# Redesigning a minibinder against an ABC transporter ATPase

A phenylalanine on a β-strand of the target sits where a helix and a strand of the binder come together, and it touches both. The target is the ATPase component of an ABC-type metal ion transport system from Chamaesiphon, and the binder is an 86-residue miniprotein.

Target sequence: MPDLSLNESPIKVLTSIDINIPQQLHQEPVLAKLIGNYHLVVNFQAAILDRKATGGGWFNLNLEGHPQNIETALTYLQELGVEVFDRGSVPLVFANID

Starting binder: MNELIEEIARKFEEALKEIAESSNASPETIEQYKALFGQILEAIIEQIRIFADKDKKPKIDVEVIIEPDDDDDELKIIIPAKFKVD

Computed backbone of the complex, before any changes:
């Protein structure tokens, strides 16, 4: 029944994620490619450096865009070895009430 | 456009100076902070360029907040960077 997922989403969503960019990727343009290649607006809520350098950098990000683009972007991050925690999505109209 | 980027870069440089003046920050840790700040700055520049290509002028609010970690005397760096269009 729920597998009738058409491309019925001209609606952009806001997806909140936490990611860890590992040390070997710190000099790579991971965030810039995320923005440039997937048609997203990326807002930073926080960037936190772990206690140990090997823990990498944690980023709390809000991604705004079409769900298909967000899904593709998350796959890109995971294939690079970036840890990704998806904290949920809402329609963008609800995120921009203010 | 260049004024906004210069202001953000200045905030990042001031934050790095403050971190470097901490006796608890190792050179390796400082290099990791520099790499992460650099990646954040490049992401902000790319997003500004994308808005400019659409004839939009984003407003961005960027702060750098440096807090000691309660448990370990390590630094917690918080960088809210919000883009607003219109």
């Amino acid at each position: 029944m729920p597998d009738l997922s058409l491309n019925e989403s001209p609606i952009k969503v806001l997806t909140s994620i936490d990611i860890n960019i590992p040390q070997q990727l710190h000099q790579e343009p991971v965030l810039a490619k995320l923005i440039g290649n997937y048609h997203l607006v990326v807002n930073f809520q926080a960037a936190i450096l772990d206690r140990k350098a090997t823990g990498g950098g944690w980023f709390n990000l809000n991604l705004e865009g079409h769900p298909q683009n967000i899904e593709t972007a998350l796959t890109y991050l995971q294939e690079l070895g970036v840890e990704v925690f998806d904290r949920g999505s809402v329609p963008l109209v609800f995120a921009n009430i203010d | 456009m260049n004024e906004l980027i210069e202001e953000i870069a200045r905030k990042f440089e001031e934050a790095l100076k403050e971190i470097a003046e901490s006796s608890n920050a190792s050179p390796e840790t400082i290099e990791q902070y520099k790499a992460l700040f650099g990646q954040i700055l490049e992401a902000i520049i790319e997003q500004i360029r994308i808005f400019a290509d659409k004839d939009k002028k984003p407003k961005i609010d960027v702060e750098v907040i440096i807090e000691p970690d309660d448990d370990d005397d390590e630094l917690k760096i918080i960088i809210p960077a919000k883009f607003k269009v219109d």

That phenylalanine is target F44. The binder's second helix covers it, along with target L31, I35, L49 and F59, while the binder's second strand hydrogen-bonds to its backbone.

All structures and binding outcomes here are computed, not measured. Each mutant is compared with the parent sequence, the best design up to that point, and replaces it only if predicted binding improves.

## E46->L + P80->K

This pair is predicted to be helpful. On the binder's helix, E46 lay against target I35 and G36, whereas leucine contacts target A32 and I35, a nonpolar patch that probably suits it better than a carboxylate. Binder position 80 only grazes the target before and after, but removing proline may help the strand pair up: binder I77 gains a backbone hydrogen bond with target L49. Either change could be responsible, and both are kept.

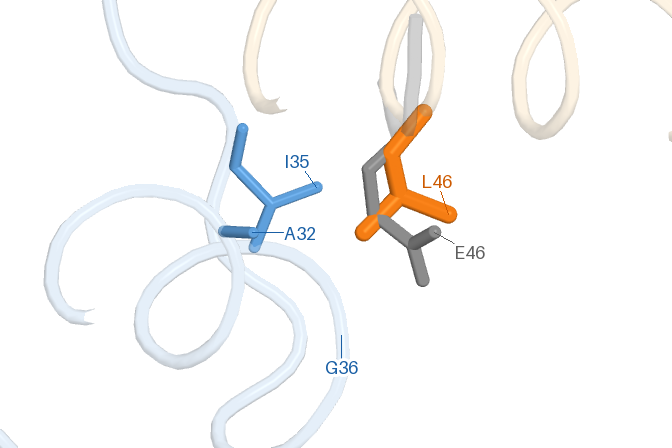
E46->L beside target A32, I35 and G36, with the old side chain in gray, the new one in orange and target residues in blue. Throughout, dashed lines are the polar contacts of just the one model drawn; the description keeps to bonds found in a majority of the models.

## I77->V + K82->L

Predicted binding is unchanged. On the binder's strand, valine retains both the backbone bond and the packing with target L49, and leucine rests on target Q45 as lysine did. Neither contact seems to need the original side chain. The parent sequence stays.

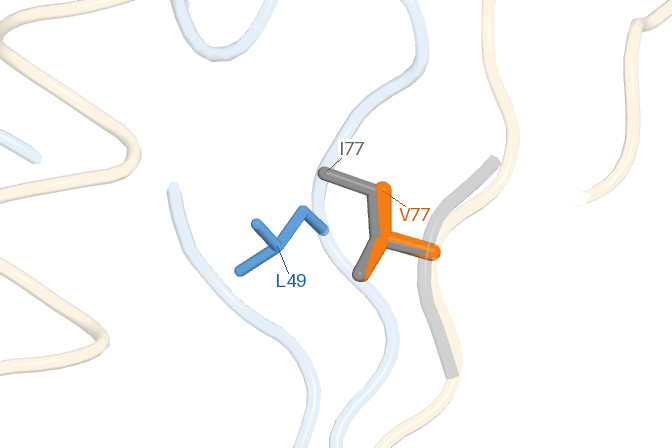
I77->V next to target L49.

## S22->E + T29->E + K82->L

The mutant is expected to bind more tightly, and it becomes the parent sequence. Its contacts do not explain why. Binder position 22, in the first helix, has no lasting target contact, position 29 still skims target R51, and position 82 still meets target Q45. Since K82->L was part of a neutral pair, the glutamates are the likelier cause, perhaps through long-range attraction to that arginine.

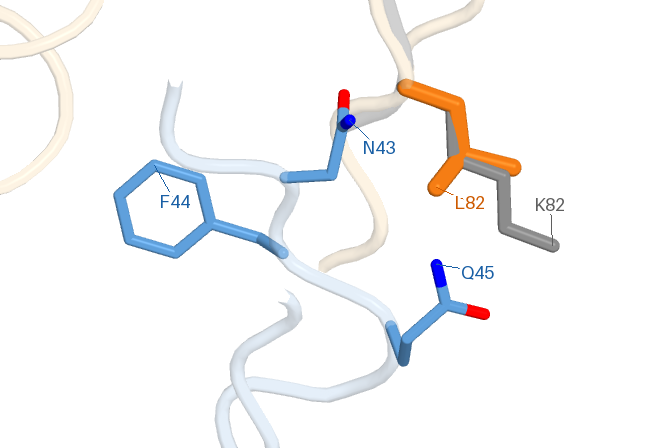
K82->L alongside target N43, F44 and Q45.

## E42->L + D71->E + I79->T

These changes give a predicted loss and are dropped. Binder position 42 still touches target A32, loop position 71 stays off the interface, and T79 keeps the backbone bond with target A47. The contacts offer no clear cause. Polar threonine might weaken the packing around the strand, but its effect is not isolated.

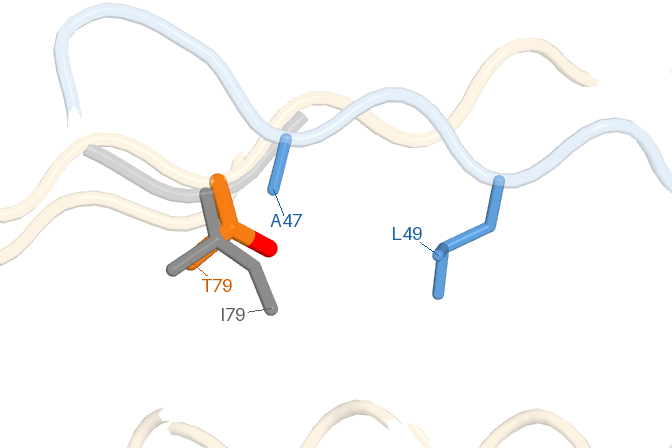
I79->T near target A47 and L49.

## L36->Q + D73->N

Together these are expected to enhance affinity. Binder L36 touched target H26, L49 and F59. Glutamine keeps the L49 contact and hydrogen-bonds to the backbone of target G56, so an amide may suit this boundary between nonpolar side chains and a loop. In the binder's own loop, N73 loses the backbone bond that aspartate made with target R51. Credit cannot be divided, and both changes carry forward.

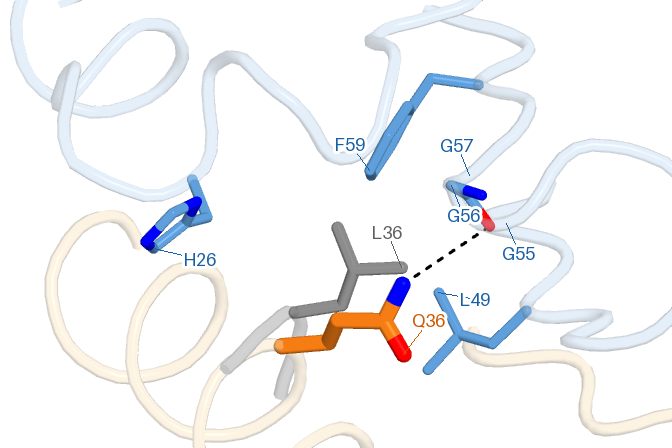
L36->Q among target H26, L49, G56 and F59.

## N24->D + I77->V

The pair is predicted to be harmless, with no gain, and is not adopted. Aspartate brings a complementary charge to binder loop position 24 but, like asparagine, hardly reaches target R51. Valine again preserves the strand's contacts with target L49.

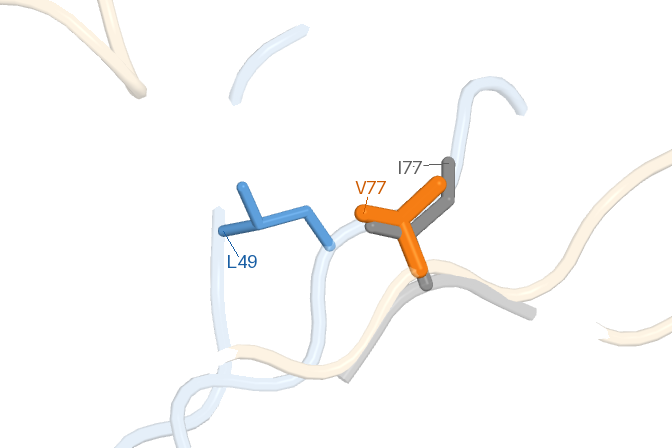
I77->V against target L49.

## Y33->K + Q36->M + D71->E

No shift in affinity is predicted, so the parent sequence stands. Binder K33 lies against target R51 as tyrosine did and adds a bond to the backbone of target D50. Methionine exchanges glutamine's hydrogen bond for broader nonpolar contact with target I21, L49 and F59, while binder E71 remains away from the target. Some strand packing is lost, and the trades may simply cancel.

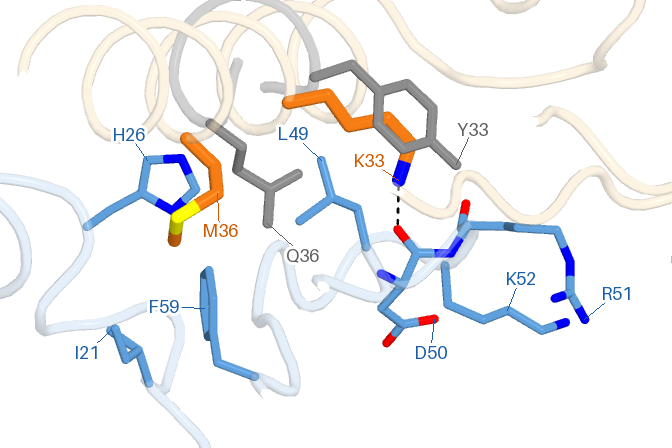
Q36->M and Y33->K with target I21, L49, D50, R51 and F59.

## Y33->H + L46->Y + K80->N

Here the predicted loss is large, and the mutant is discarded. Binder H33 largely loses tyrosine's contact with target R51, and binder E74 loses its salt bridge to the same arginine. Binder Y46 spreads over target A32, I35 and G36, where its ring may be too bulky. Binder N80 stays marginal, but nearby L82 leaves target Q45. Several disturbances could be adding up.

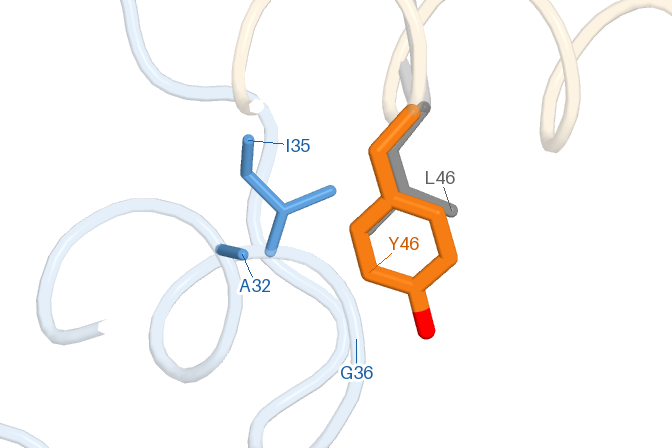
L46->Y over target A32, I35 and G36.

## Y33->F + K80->F

This mutant is predicted to bind more weakly and is set aside. Both rings gain contact: binder F33 reaches target L49 and D50 as well as R51, and binder F80 settles on target Q45. However, binder E74 loses its salt bridge and approaches the like-charged target D50, and binder Q36 loses its hydrogen bond. The added packing apparently fails to offset changes elsewhere.

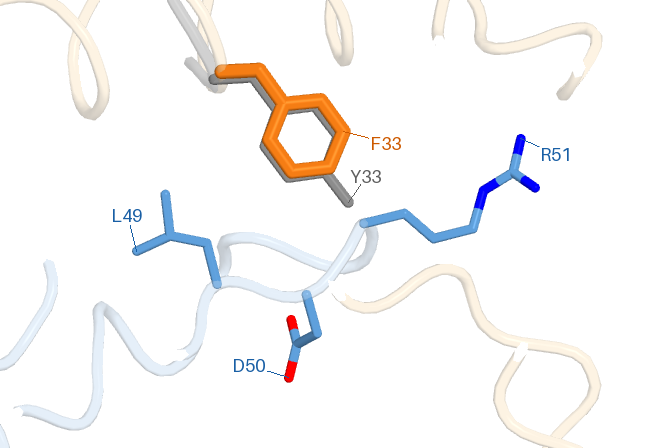
Y33->F beside target L49, D50 and R51.

## Q32->N + E74->Q + I78->L

Modelled binding holds level, and nothing is carried forward. Binder Q32 had little contact, whereas asparagine bonds to the backbone of target K52 and touches target A53. Binder Q74 gives up the salt bridge with target R51, and L78 meets target A46 as isoleucine did. That salt bridge thus appears dispensable, at least when other contacts form.

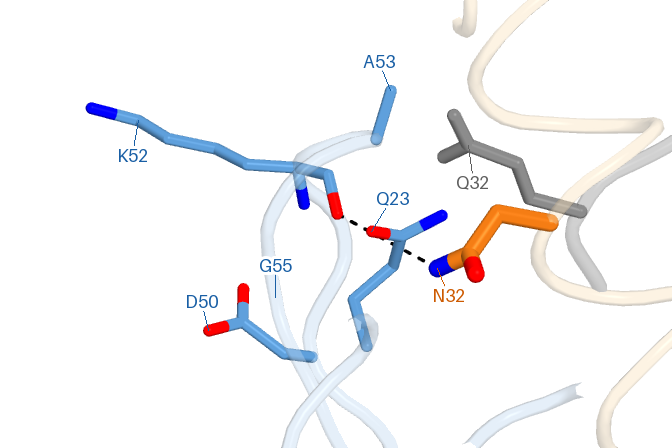
Q32->N near target Q23, K52 and A53.

## Q32->E + E74->D

These changes are predicted to be neutral and are not kept. Binder E32 engages target Q23 more fully and hydrogen-bonds to target H26, while the shorter D74 still pairs with target R51. As in the previous mutant, binder Q36 loses its bond to target G56 at no net cost, which suggests that this bond is not essential.

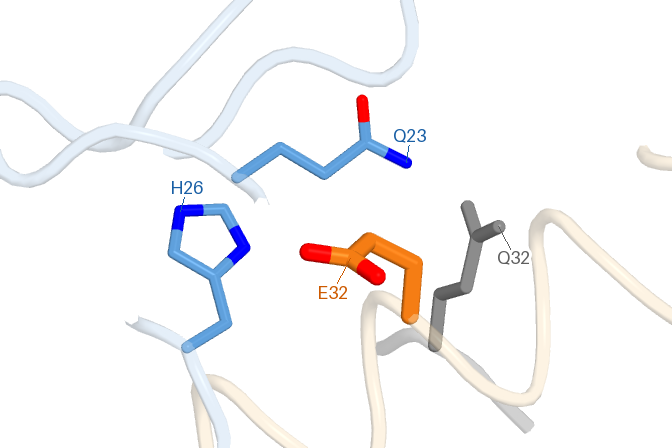
Q32->E with target Q23 and H26.

## L75->H + F83->L

Predicted binding is reduced, so the parent sequence remains. On the binder's strand, L75 had no lasting target contact, and histidine only brushes target L49 and D50. Binder L83 keeps the backbone bond to target N43, but binder Q47 loses its packing with target V41. Either change may loosen the support for the strand, though the contacts leave this uncertain.

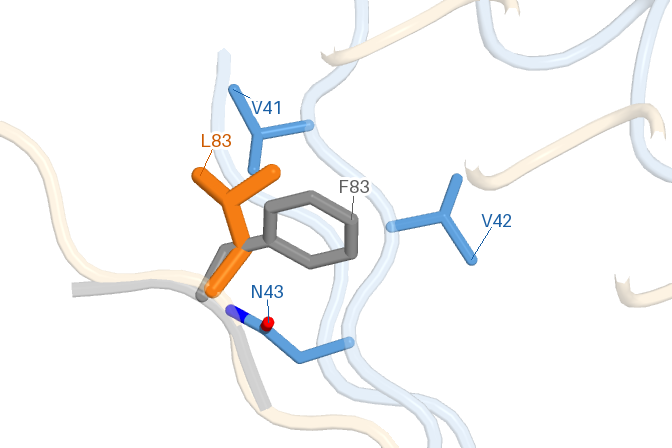
F83->L beside target V41, V42 and N43.

## A43->I + Q47->K + L82->R

This combination is predicted to be very harmful and is rejected. The binder can no longer be placed reliably, so only the old contacts offer clues. Binder A43 faced target L31, Q47 lay among target I35, V41 and V42 while bonding to the V42 backbone, and L82 touched target Q45. Isoleucine might crowd the helix interface, and lysine would bring a charge into largely nonpolar surroundings.

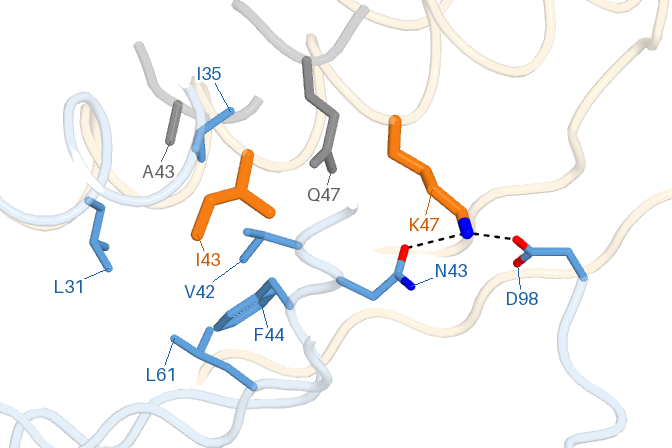
A43->I and Q47->K with target L31, I35, V42 and F44.

## Q36->T + A43->V + L82->S

Expected affinity falls sharply, and these changes are dropped. Binder T36 touches target L49 and F59 but lacks glutamine's hydrogen bond, and S82 loses leucine's contact with target Q45. Valine reaches target I35 and F44 in addition to L31, which could reflect crowding. Both enlargements of binder A43 accompany large predicted losses, though neither is tested alone.

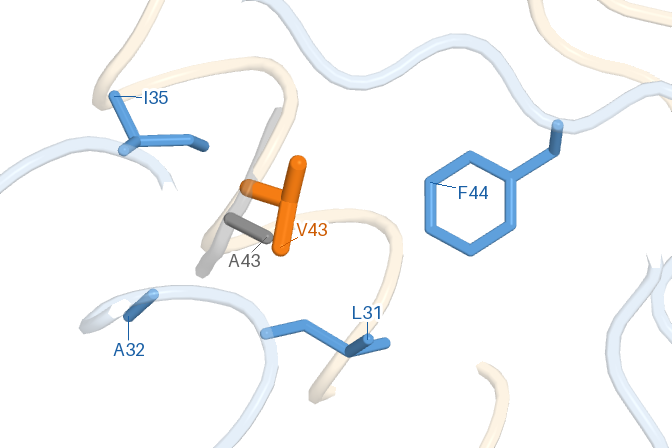
A43->V among target L31, A32, I35 and F44.

## I79->V + A81->L

The mutant is predicted to bind far more weakly and is discarded. No dependable binding arrangement emerges. In the parent sequence, binder I79 pairs with the backbone of target A47, and binder A81 both pairs with and nestles against target F44. Leucine may not fit there, although trimming I79 could also matter, since the mutant containing I79->T lost ground too.

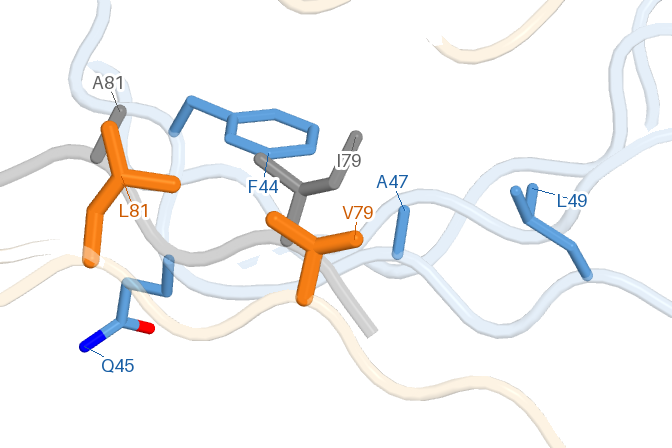
I79->V and A81->L along target F44, Q45, A47 and L49.

## N24->D + L75->F + I77->V

Predicted binding is improved, and all three changes join the parent sequence. Unlike leucine, binder F75 lies against target R51, and aromatic rings are generally good partners for arginine. That arginine also gains a salt bridge from binder D24 and a backbone hydrogen bond with binder N73. Binder V77 keeps its backbone pairing with target L49.

N24->D + I77->V was neutral on the same parent sequence, so L75->F makes the difference in this background, possibly by holding the arginine where its polar partners can reach it.

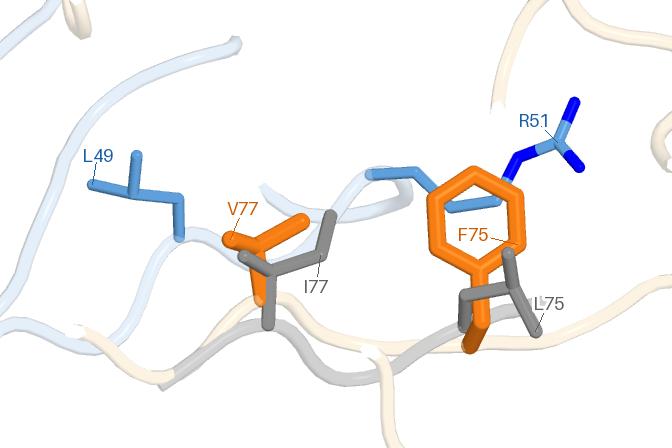
I77->V and L75->F beside target L49 and R51.

## Q32->D + L46->I + Q47->F

A large predicted loss rules this mutant out. Binder D32 gains a hydrogen bond to target H26, and I46 keeps leucine's partners. Phenylalanine, however, cannot reproduce the bond from binder Q47 to the backbone of target V42, and it loses the surrounding packing too. The binder shifts, breaking its strand's backbone bonds to target N43 and F44. Q47->F is the likeliest cause, though it is not isolated.

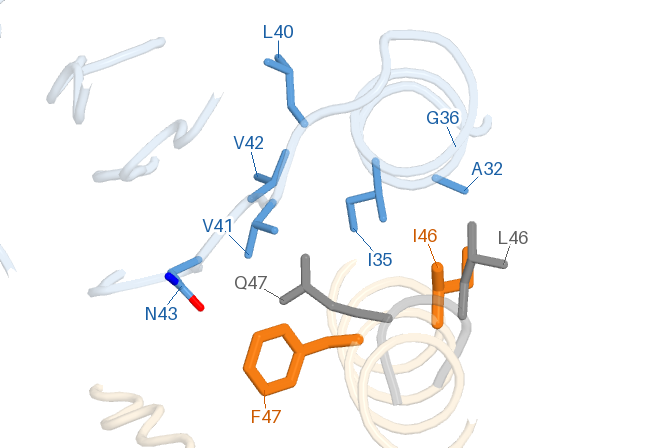
Q47->F and L46->I near target A32, I35, V41, V42 and N43.

## The final design

The best design is the mutant made with N24->D + L75->F + I77->V, which also inherits S22->E, T29->E, L36->Q, E46->L, D73->N, P80->K and K82->L. It is predicted to bind far more tightly than the start, with a confidently modelled interface.

Final binder: MNELIEEIARKFEEALKEIAEESDASPEEIEQYKAQFGQILEAIILQIRIFADKDKKPKIDVEVIIEPDDDDNEFKVIIKALFKVD

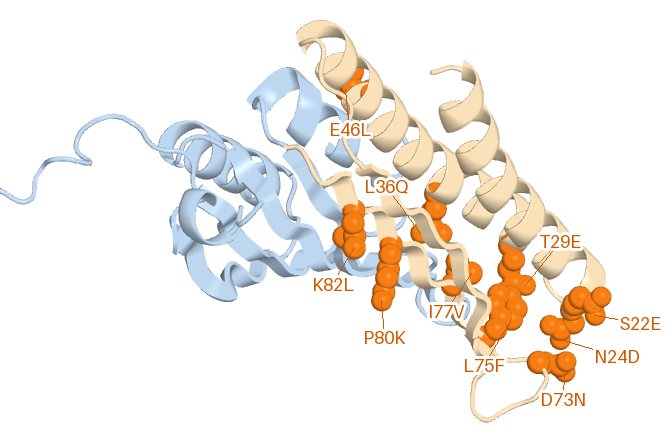
The final complex, with the target in pale blue, the binder in pale orange and side chains that differ from the start as orange spheres.

## What this target wants from a binder

The predictions favor a strand that extends the target's sheet, with binder positions 77, 79, 81 and 83 making backbone bonds to target L49, A47, F44 and N43. Binder position 77 accepts valine or isoleucine. I79, A81 and F83 are best retained, and proline is probably best kept out of the strand.

On the binder's helix, the favored pattern is I40 against target F44 and F59, a small alanine at 43, leucine at 46 for target A32 and I35, and glutamine at 47 to reach the backbone of target V42. Glutamine serves at binder position 36, as does methionine in one combination, and position 32 tolerates several polar residues.

Around target R51, the predictions favor an aromatic ring at binder position 75, accompanied by acidic residues at 24 and 29. Above all, they argue against enlarging binder A43 or A81, replacing Q47, or putting a large ring at 46. Each of these warnings is inferred from mutants carrying several changes.